Antibody Fv designs against a snake factor XIII B chain-like protein

The starting design is an antibody Fv, a pair of heavy-chain and light-chain variable domains, set against a coagulation factor XIII B chain-like protein from Colubroidea snakes. Nothing here has been made or tested; all structures and binding effects are computed. Numbering runs sequentially along each chain and follows no antibody scheme.

Target sequence, possibly only part of the protein: MKSWLPLVAAVLLWPGSSSQNACEEPEDIDFGEIVSIEKAKYLENDRVQYSCNPAYVLEGSEWIQCKGQKWTPHPPKCLAPCSITRQQLATKKLFVFGSQRKARLIQSNHNVQFQCNEGYVLVAPSVRKCFDGYMDFPLCISERGKNCSGPPRIENGDIISLSEKLYRSGSSVEFRCQTYYAMEGQNRSFCDNGTWTKVP

Starting design: VH: EVQLVESGGGLVQPGGSLRLSCAASGFTFSDSDMHWVRQAPGKGLEWVAVVYIYVGLTNYADSVKGRFTISADTSKNTAYLQMNSLRAEDTAVYYCSRVNPRLGFALDYWGQGTLVTVSS VL: DIQMTQSPSSLSASVGDRVTITCRASQDINNNLAWYQQKPGKAPKLLIYSAYKLQSGVPSRFSGSRSGTDFTLTISSLQPEDFATYYCQQNDGDNFTYTFGQGTKVEIK

Backbone model:
């Protein structure tokens, strides 16, 4: 009697339908590693867990799962912290507000508020964000510097600030482009001890 | 000259909503830190919220956290305070104010305030 | 959060008197303290910033000082226009929060 039909159906379901659902090795990520149990072969619904190195912050999903021979979602990223050294602060005439006064390593997506040392004017804004190891520092301009004369002129743009004959150290003027031109760089120039900062 | 003009106050029932506006001029709004401070009748000043416009960071006093949302629209040089789930104790004059980094990060310019009354 | 304890809540004084108002911070805030004056129906006005620096246009009879977490506003010789309510505020910005003292009402005796 024909009892092979159930066996043939089982064979089709087990080896032919399942062996092609394996996922390739999950991708490595920079500044992190796979922390789940590693397997020689990854099958449908298997999961892989990522962890970032110390001080790095995971962005995305820490778990990925094998679905239809592909890993989903995409692997996460490990975002770098920002470093703030005592020398950088001293050179730039800055200090850090609040409980972060002594912190020297700031995690990605965290904010730091700066203040200038006495006698200096902070070029706003004072709060900066760390992102993936990158954070810019605000400029501090001496209040005790020389006044500036008339602000610099720019090609293809105009000053939109009120015109004055004399500008104190730490003051600024704002520019805008003439019609059909685009501005490169910052739209402000500051009086720094008798000299205007780089013009846009 | 720096100017801050609040608007949007009025009478509202408990559980209602209002949106306050603070129109700013005379300074670079996009680089600014803006605050809302309120004063209940016969009471002292209470800090309500801050927005650090450059980075988009906001924070709130515990008394309003979860109910109020501060925001800014740099295209209109205007800060906002969206007030939801209003309570009688939210009745106050609401001031907007600007931080001045040259003045120790103090609040050097204040609007004249807008009154919010929450009453059944 | 930083608590600011301001005292006294009110005082009565005569023109010419020396007036002292104090604030205590619940933690170190460096010199990140401002003093404001408010008259009825008006917005507050900045008097002192960075604990002891006088805002432009503020009379020299006003002064500020600091000892640790204790801050003092002094009016050396009270004038008729000085009858107002005074507030301290910490602007250290720890955890991005800010706190006012309760206020001190200075009244004519």
């Amino acid at each position: 009697m024909k009892s092979w039909l159930p066996l043939v159906a089982a064979v089709l379901l087990w080896p032919g339908s399942s062996s092609q659902n394996a996922c390739e090795e999950p991708e490595d990520i920079d500044f992190g590693e796979i922390v789940s149990i590693e397997k020689a072969k990854y099958l449908e619904n298997d999961r892989v867990q990522y962890s970032c190195n110390p001080a790095y912050v995971l962005e995305g999903s820490e778990w990925i799962q094998c679905k239809g021979q592909k890993w989903t979602p995409h692997p996460p990223k490990c975002l770098a912290p920002c470093s703030i050294t005592r020398q950088q602060l001293a050179t730039k005439k800055l200090f850090v507000f609040g409980s972060q006064r002594k912190a020297r390593l700031i995690q990605s997506n965290h904010n730091v508020q700066f203040q200038c040392n006495e006698g200096y004017v902070l070029v706003a804004p004072s709060v900066r964000k760390c992102f993936d190891g990158y954070m810019d520092f605000p400029l501090c301009i001496s209040e005790r510097g020389k006044n500036c004369s008339g602000p610099p002129r720019i090609e293809n743009g105009d000053i939109i600030s009120l015109s004055e004959k004399l500008y104190r150290s730490g003051s600024s003027v704002e520019f805008r482009c003439q019609t059909y031109y685009a501005m490169e760089g910052q739209n402000r120039s500051f009086c720094d001890n008798g000299t205007w900062t780089k013009v846009p | 000259e720096v100017q801050l003009v609040e608007s949007g106050g009025g009478l509202v029932q408990p559980g209602g909503s209002l949106r306050l506006s603070c129109a700013a001029s005379g300074f670079t709004f996009s680089d600014s830190d803006m605050h809302w401070v309120r004063q209940a009748p016969g009471k002292g000043l209470e800090w309500v919220a801050v927005v650090y416009i450059y980075v988009g960071l906001t924070n709130y006093a515990d008394s309003v956290k979860g109910r109020f949302t501060i925001s800014a629209d740099t295209s209109k040089n205007t800060a906002y305070l969206q007030m939801n789930s209003l309570r009688a104790e939210d009745t106050a004059v609401y001031y907007c104010s600007r931080v001045n980094p040259r003045l120790g990060f103090a609040l050097d310019y204040w609007g004249q305030g807008t009154l919010v009354t929450v009453s059944s | 959060d930083i608590q600011m304890t301001q005292s006294p809540s009110s005082l009565s004084a005569s023109v010419g008197d020396r007036v002292t108002i104090t604030c205590r911070a619940s933690q170190d805030i460096n010199n990140n303290l401002a003093w404001y004056q408010q008259k009825p129906g008006k917005a507050p006005k900045l008097l002192i910033y960075s604990a002891y620096k006088l805002q432009s246009g503020v009379p020299s009879r006003f002064s500020g000082s600091r000892s640790g977490t204790d801050f003092t506003l002094t009016i050396s010789s009270l004038q008729p226009e000085d009858f107002a309510t005074y507030y301290c505020q910490q602007n250290d910005g720890d955890n991005f929060t800010y706190t006012f003292g309760q206020g001190t009402k200075v009244e004519i005796k």

The heavy chain lies along a target loop and the strand that follows it. Heavy-chain Asp31 meets target Ala124, while in CDR-H2, Tyr52, Tyr54 and Val55 cover target Pro125, Val127 and Arg128, and Leu57 reaches target Asn111. In CDR-H3, Arg102 rests on target Val121 and pairs with target Glu143, and Phe105 sits among target Phe97, Gln115 and Ser126.

Light-chain Lys53 and Asp92 form salt bridges with target Glu118 and Arg101, respectively. Light-chain Asp94 lies against target Gly98 and Ser99, and light-chain Phe96 touches target Asn111.

Step 1. Light-chain Asp94 to Arg reverses a charge in CDR-L3, where the aspartate touches target Gly98 and hydrogen-bonds to Ser99, including its backbone. Predicted binding strength is far higher than for the starting design, and the replacement is kept. Arginine stays against Gly98 but gives up the hydrogen bonds, and light-chain Asp92 loses its salt bridge. In exchange, light-chain Asn32 reaches target Phe97 and light-chain Phe96 reaches target Val127. The benefit may come from the light chain settling against these hydrophobic side chains, since arginine gains no charge partner.

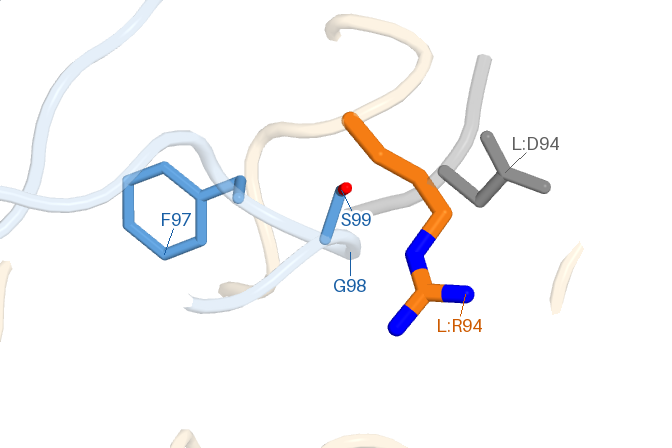
Light-chain Asp94 to Arg beside target Phe97, Gly98 and Ser99, with the old side chain gray, the new one orange and target residues blue. Here and below, any dashes link polar atoms that lie close in one sampled model; the text follows the consensus of the predictions, so the two can differ.

Step 2. Heavy-chain Phe105 to Pro changes the CDR-H3 residue lying among target Phe97, Gln115 and Ser126. This variant is predicted to bind much more loosely than the best design so far and is dropped. It cannot be placed reliably on the target. Proline removes a flat, projecting ring and restricts the backbone, and either effect could unsettle the loop.

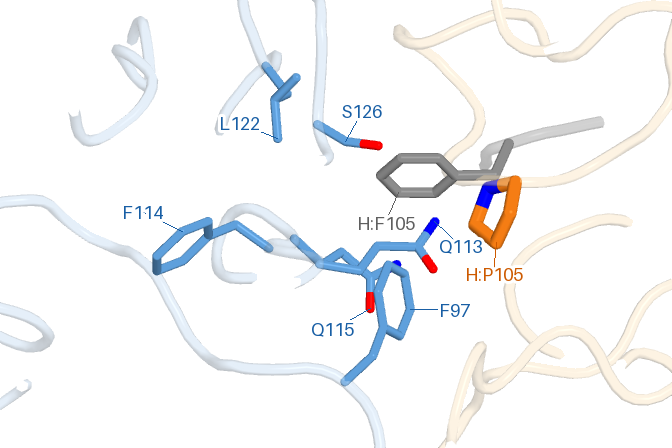
Heavy-chain Phe105 to Pro, with target Phe97, Gln115, Leu122 and Ser126.

Step 3. Heavy-chain Arg102 to Tyr replaces a CDR-H3 side chain that now rests on target Val121. The replacement pushes predicted binding sharply downward and is not kept. No dependable bound arrangement emerges, so the cause is uncertain. A broad, rigid ring may not fit where a flexible chain can bend around the valine.

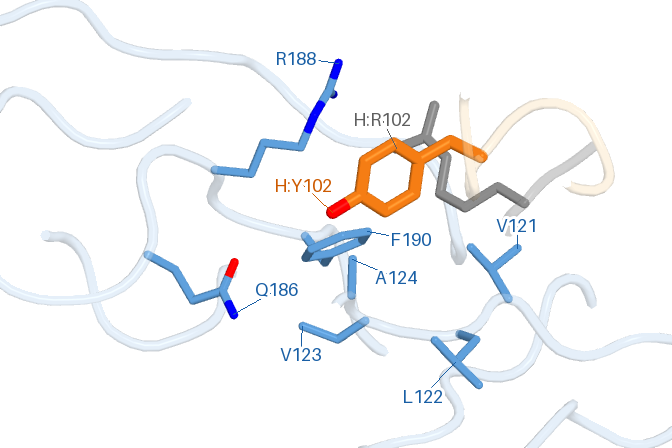
Heavy-chain Arg102 to Tyr, with target Val121, Leu122, Arg188 and Phe190.

Step 4. Light-chain Arg94 to Leu revisits the position next to target Gly98. The computed outcome is a large loss of binding, so arginine stays. Leucine only grazes target Gly98 and Ser99. Heavy-chain Val55 gains a backbone hydrogen bond with target Lys129, but heavy-chain Tyr54, heavy-chain Pro101 and light-chain Phe96 lose target Arg128, Leu122 and Val127, respectively. Removing the original negative charge is apparently not enough, and arginine's length or polar tip may help seat the whole Fv.

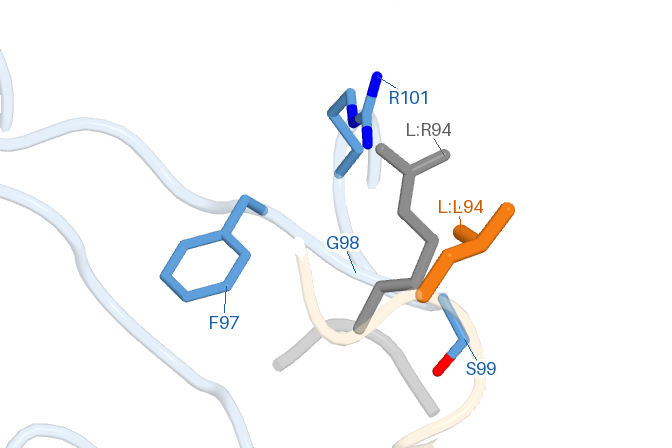
Light-chain Arg94 to Leu, with target Phe97, Gly98, Ser99 and Arg101.

Step 5. Light-chain Tyr52 to Lys alters a CDR-L2 residue that just brushes target Glu118. Recognition of the target is expected to deteriorate greatly, and tyrosine is retained. Despite the nearby negative charge, lysine finds no lasting partner, and light-chain Phe96 loses target Asn111. These small contact changes do not explain so large a drop.

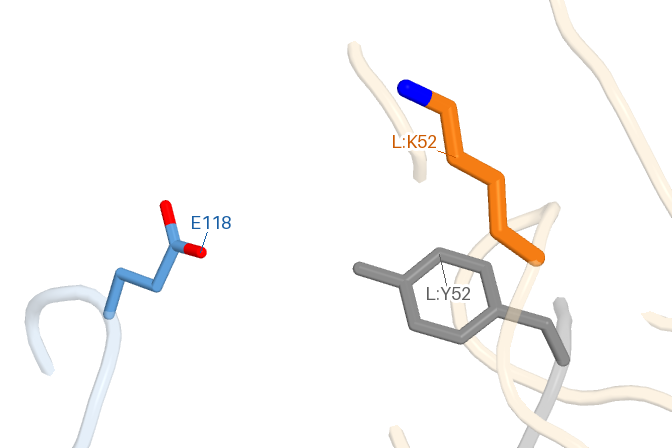
Light-chain Tyr52 to Lys, with target Glu118.

Step 6. Heavy-chain Asp31 to Asn comes together with heavy-chain Tyr54 to Glu. The aspartate touches target Ala124 and Pro125, and the tyrosine lies against target Pro125 and Arg128. In the calculation the pair looks like a major downgrade, and both are discarded. The variant's position on the target is unresolved. Glutamate may be a poor substitute for a ring against proline and the stem of arginine, although the two replacements are not separated.

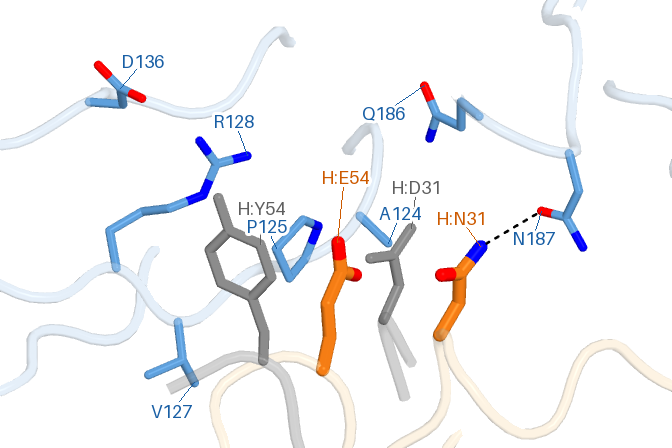
Heavy-chain Tyr54 to Glu and Asp31 to Asn, with target Ala124, Pro125, Val127 and Arg128.

Step 7. Heavy-chain Pro101 to Thr is combined with light-chain Asn91 to Trp. The proline rests on target Leu122, and the asparagine makes only glancing contact with target Phe97. Modelled binding is stronger than for the best design so far, and both replacements are carried forward with light-chain Arg94. Threonine lies against target Leu122 and Ala124 and hydrogen-bonds to their backbone, while tryptophan covers target Gln113 and Gln115. Heavy-chain Phe105 trades target Phe97 for Leu122, light-chain Asn30 takes over from Asn32 at Phe97, and light-chain Tyr52 hydrogen-bonds to target Glu118. Threonine offers hydrogen-bond donors that proline lacks, and tryptophan offers a broad face to the glutamines. Either or both could account for the gain.

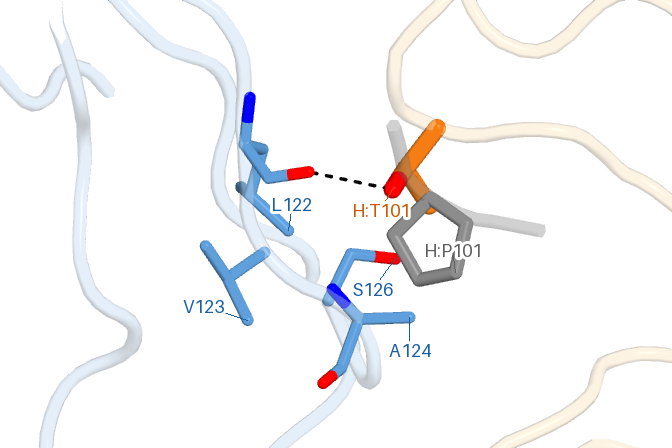
Heavy-chain Pro101 to Thr, with target Leu122, Val123, Ala124 and Ser126.

Step 8. Heavy-chain Leu57 to Pro accompanies light-chain Ile29 to Leu. Leu57 contacts target Asn111, and Ile29 skims target Phe97. The variant is predicted to bind more loosely, and neither replacement is kept. Both new residues make essentially the same contacts as the old ones, which leaves the loss unexplained. A change in the shape of either loop is possible.

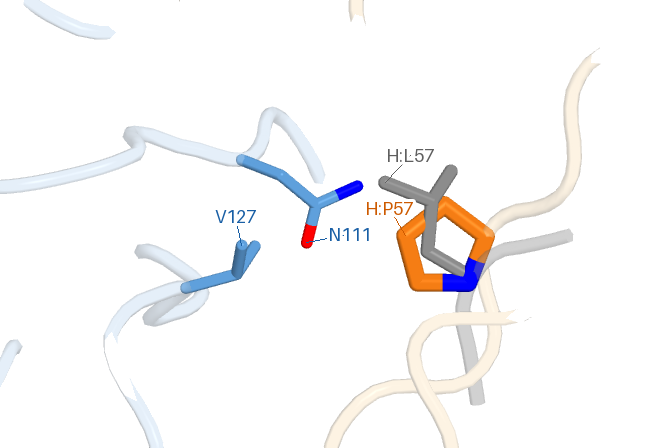
Heavy-chain Leu57 to Pro, with target Asn111 and Val127.

Step 9. Heavy-chain Val55 to Tyr enlarges the CDR-H2 residue lying along target Val127, Arg128 and Lys129. This drives computed binding steeply down, so valine remains. Tyrosine touches the same residues, and light-chain Phe96 gains target Gln113. However, heavy-chain Tyr54 loses target Arg128, heavy-chain Thr101 loses its hydrogen bond to target Ala124, and heavy-chain Arg102 loses a contact with target Phe190. The larger ring probably shifts the heavy chain enough to disturb both loops.

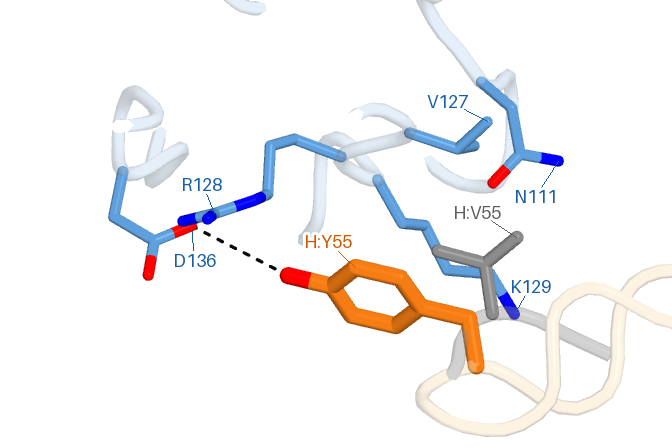
Heavy-chain Val55 to Tyr, with target Val127, Arg128 and Lys129.

Step 10. Heavy-chain Asp31 to Leu is paired with light-chain Asn30 to Met, at positions touching target Pro125 and Phe97, respectively. The predicted outcome is no real change in binding, and the best design so far stands. Leucine keeps the Pro125 contact, while methionine lies against target Phe95 instead of Phe97. Swapping one aromatic neighbor for another may add little, though opposing effects of the two replacements cannot be excluded.

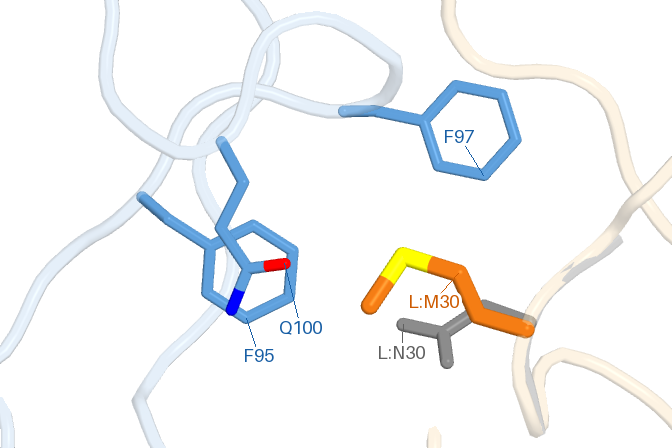
Light-chain Asn30 to Met, with target Phe95, Phe97 and Gln100.

Step 11. Heavy-chain Phe105 to Arg replaces the ring now set among target Gln115, Leu122 and Ser126. With this replacement, recognition is expected to become far worse, and it is set aside. As with proline, the model finds no trustworthy placement. A long, charged side chain probably suits this uncharged, partly hydrophobic spot poorly.

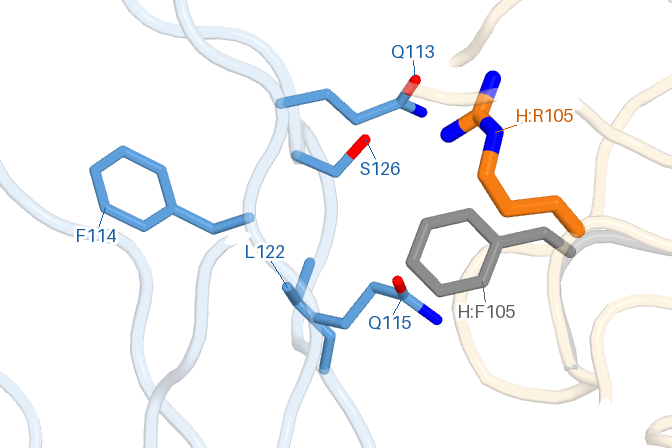
Heavy-chain Phe105 to Arg, laid onto the earlier design's pose, with target Gln115, Leu122 and Ser126.

Step 12. Heavy-chain Asp31 to Phe, made alone, changes the CDR-H1 residue touching target Pro125. Computationally it looks about even with the best design so far and is not adopted. Phenylalanine keeps that contact, while heavy-chain Arg102 loses target Phe190. Position 31 appears to need neither a negative charge nor more hydrophobic surface. That tolerance makes Tyr54 to Glu the likelier cause in step 6, without proving it.

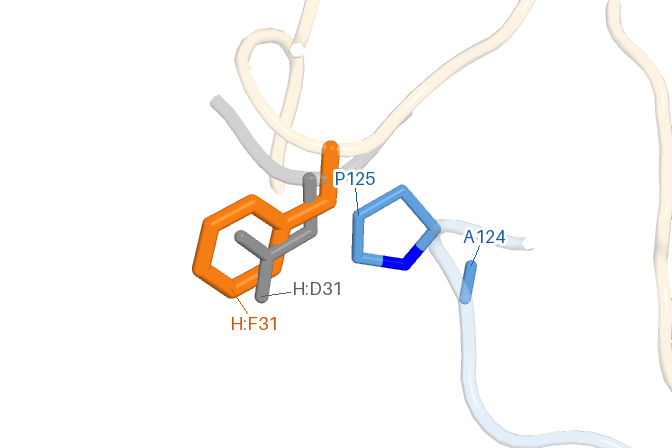
Heavy-chain Asp31 to Phe, with target Ala124 and Pro125.

Step 13. Heavy-chain Phe105 to His puts a smaller, more polar ring against target Gln115, Leu122 and Ser126. Predicted binding strength is level with the best design so far, which keeps phenylalanine. Histidine makes only light contact with these residues and with target Gln113 and Phe114, and heavy-chain Arg102 again loses target Phe190. Set beside proline and arginine, this suggests that a flat aromatic ring matters more than close hydrophobic contact.

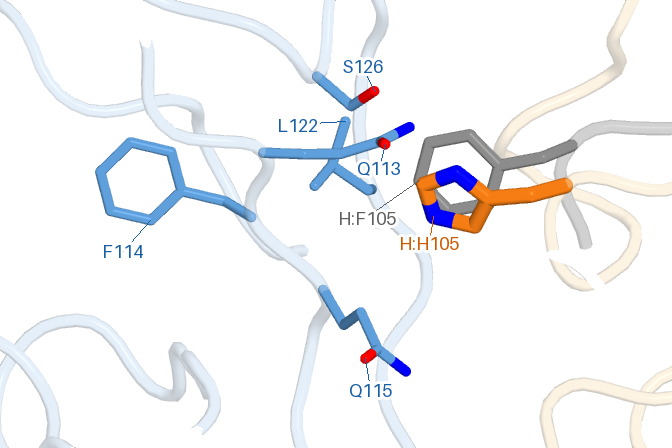
Heavy-chain Phe105 to His, with target Gln113, Phe114, Gln115, Leu122 and Ser126.

Step 14. Light-chain Asn30 to Tyr is made with light-chain Tyr52 to Arg. The asparagine touches target Phe97, and the existing tyrosine hydrogen-bonds to target Glu118. The variant is predicted to bind about as well as the best design so far and is not carried forward. Tyr30 spans target Phe95 and Phe97 and hydrogen-bonds to the backbone of Gly98, whereas Arg52 only brushes Glu118. A gain at one site may offset a loss at the other, but neither is isolated. Like lysine earlier, arginine forms no salt bridge from position 52.

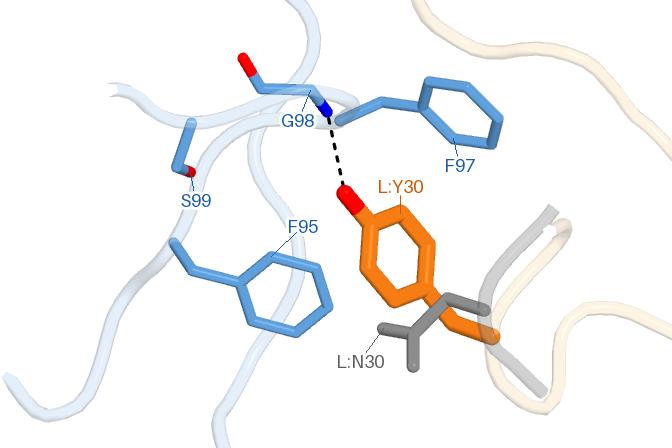
Light-chain Asn30 to Tyr, with target Phe95, Phe97, Gly98 and Ser99.

Step 15. Heavy-chain Arg102 to Leu replaces a side chain that now touches target Val121 and Phe190 and hydrogen-bonds to the backbone of target Gly170. Modelled binding hardly moves, and arginine stays. Leucine keeps only the Val121 contact, so the charge and the more distant contacts seem dispensable. Given the result with tyrosine on an earlier design, the position appears to prefer an aliphatic chain to a ring.

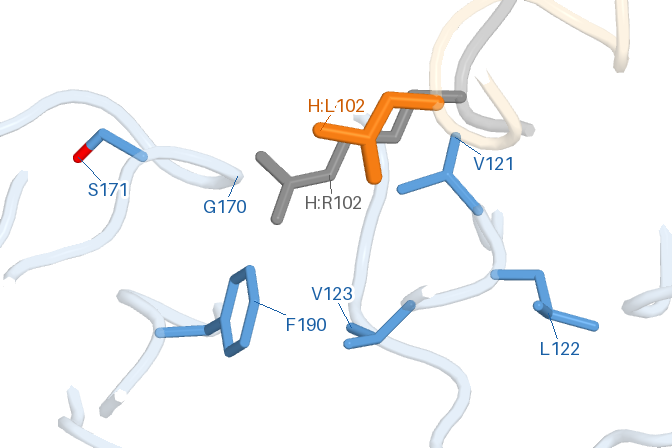
Heavy-chain Arg102 to Leu, with target Val121, Gly170 and Phe190.

The best design overall comes from step 7 and carries light-chain Asp94 to Arg, light-chain Asn91 to Trp and heavy-chain Pro101 to Thr. It is predicted to bind far better than the start, with moderate confidence in the modelled interface.

Final design: VH: EVQLVESGGGLVQPGGSLRLSCAASGFTFSDSDMHWVRQAPGKGLEWVAVVYIYVGLTNYADSVKGRFTISADTSKNTAYLQMNSLRAEDTAVYYCSRVNTRLGFALDYWGQGTLVTVSS VL: DIQMTQSPSSLSASVGDRVTITCRASQDINNNLAWYQQKPGKAPKLLIYSAYKLQSGVPSRFSGSRSGTDFTLTISSLQPEDFATYYCQQWDGRNFTYTFGQGTKVEIK

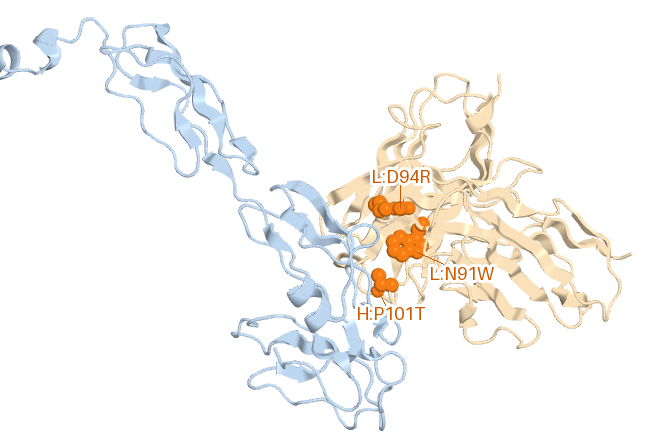
The whole final complex, with the target pale blue, the binder pale orange and side chains that differ from the start as orange spheres.

On this target, the predictions favor a heavy chain fitted closely along the stretch from Val121 to Lys129. That means a compact side chain such as valine at heavy-chain 55, an aliphatic chain such as arginine or leucine at 102, an aromatic ring at 105 and probably tyrosine at 54. Heavy-chain Thr101, bonded to the target backbone, and light-chain Trp91, over target Gln113 and Gln115, are favored as a pair. The light chain does best with arginine at 94, which ends up against target Phe97, and tyrosine is the safest choice at its position 52, near target Glu118. Heavy-chain 31 is tolerant, as light-chain 30 may be, but neither shows a gain.

The predictions argue against tyrosine at heavy-chain 55 or 102, proline or arginine at heavy-chain 105, aspartate or leucine at light-chain 94 and lysine at light-chain 52. They also disfavor heavy-chain Asn31 with Glu54, and heavy-chain Pro57 with light-chain Leu29. Overall, fit and hydrogen bonding appear to be better guides here than placing a charge near its opposite.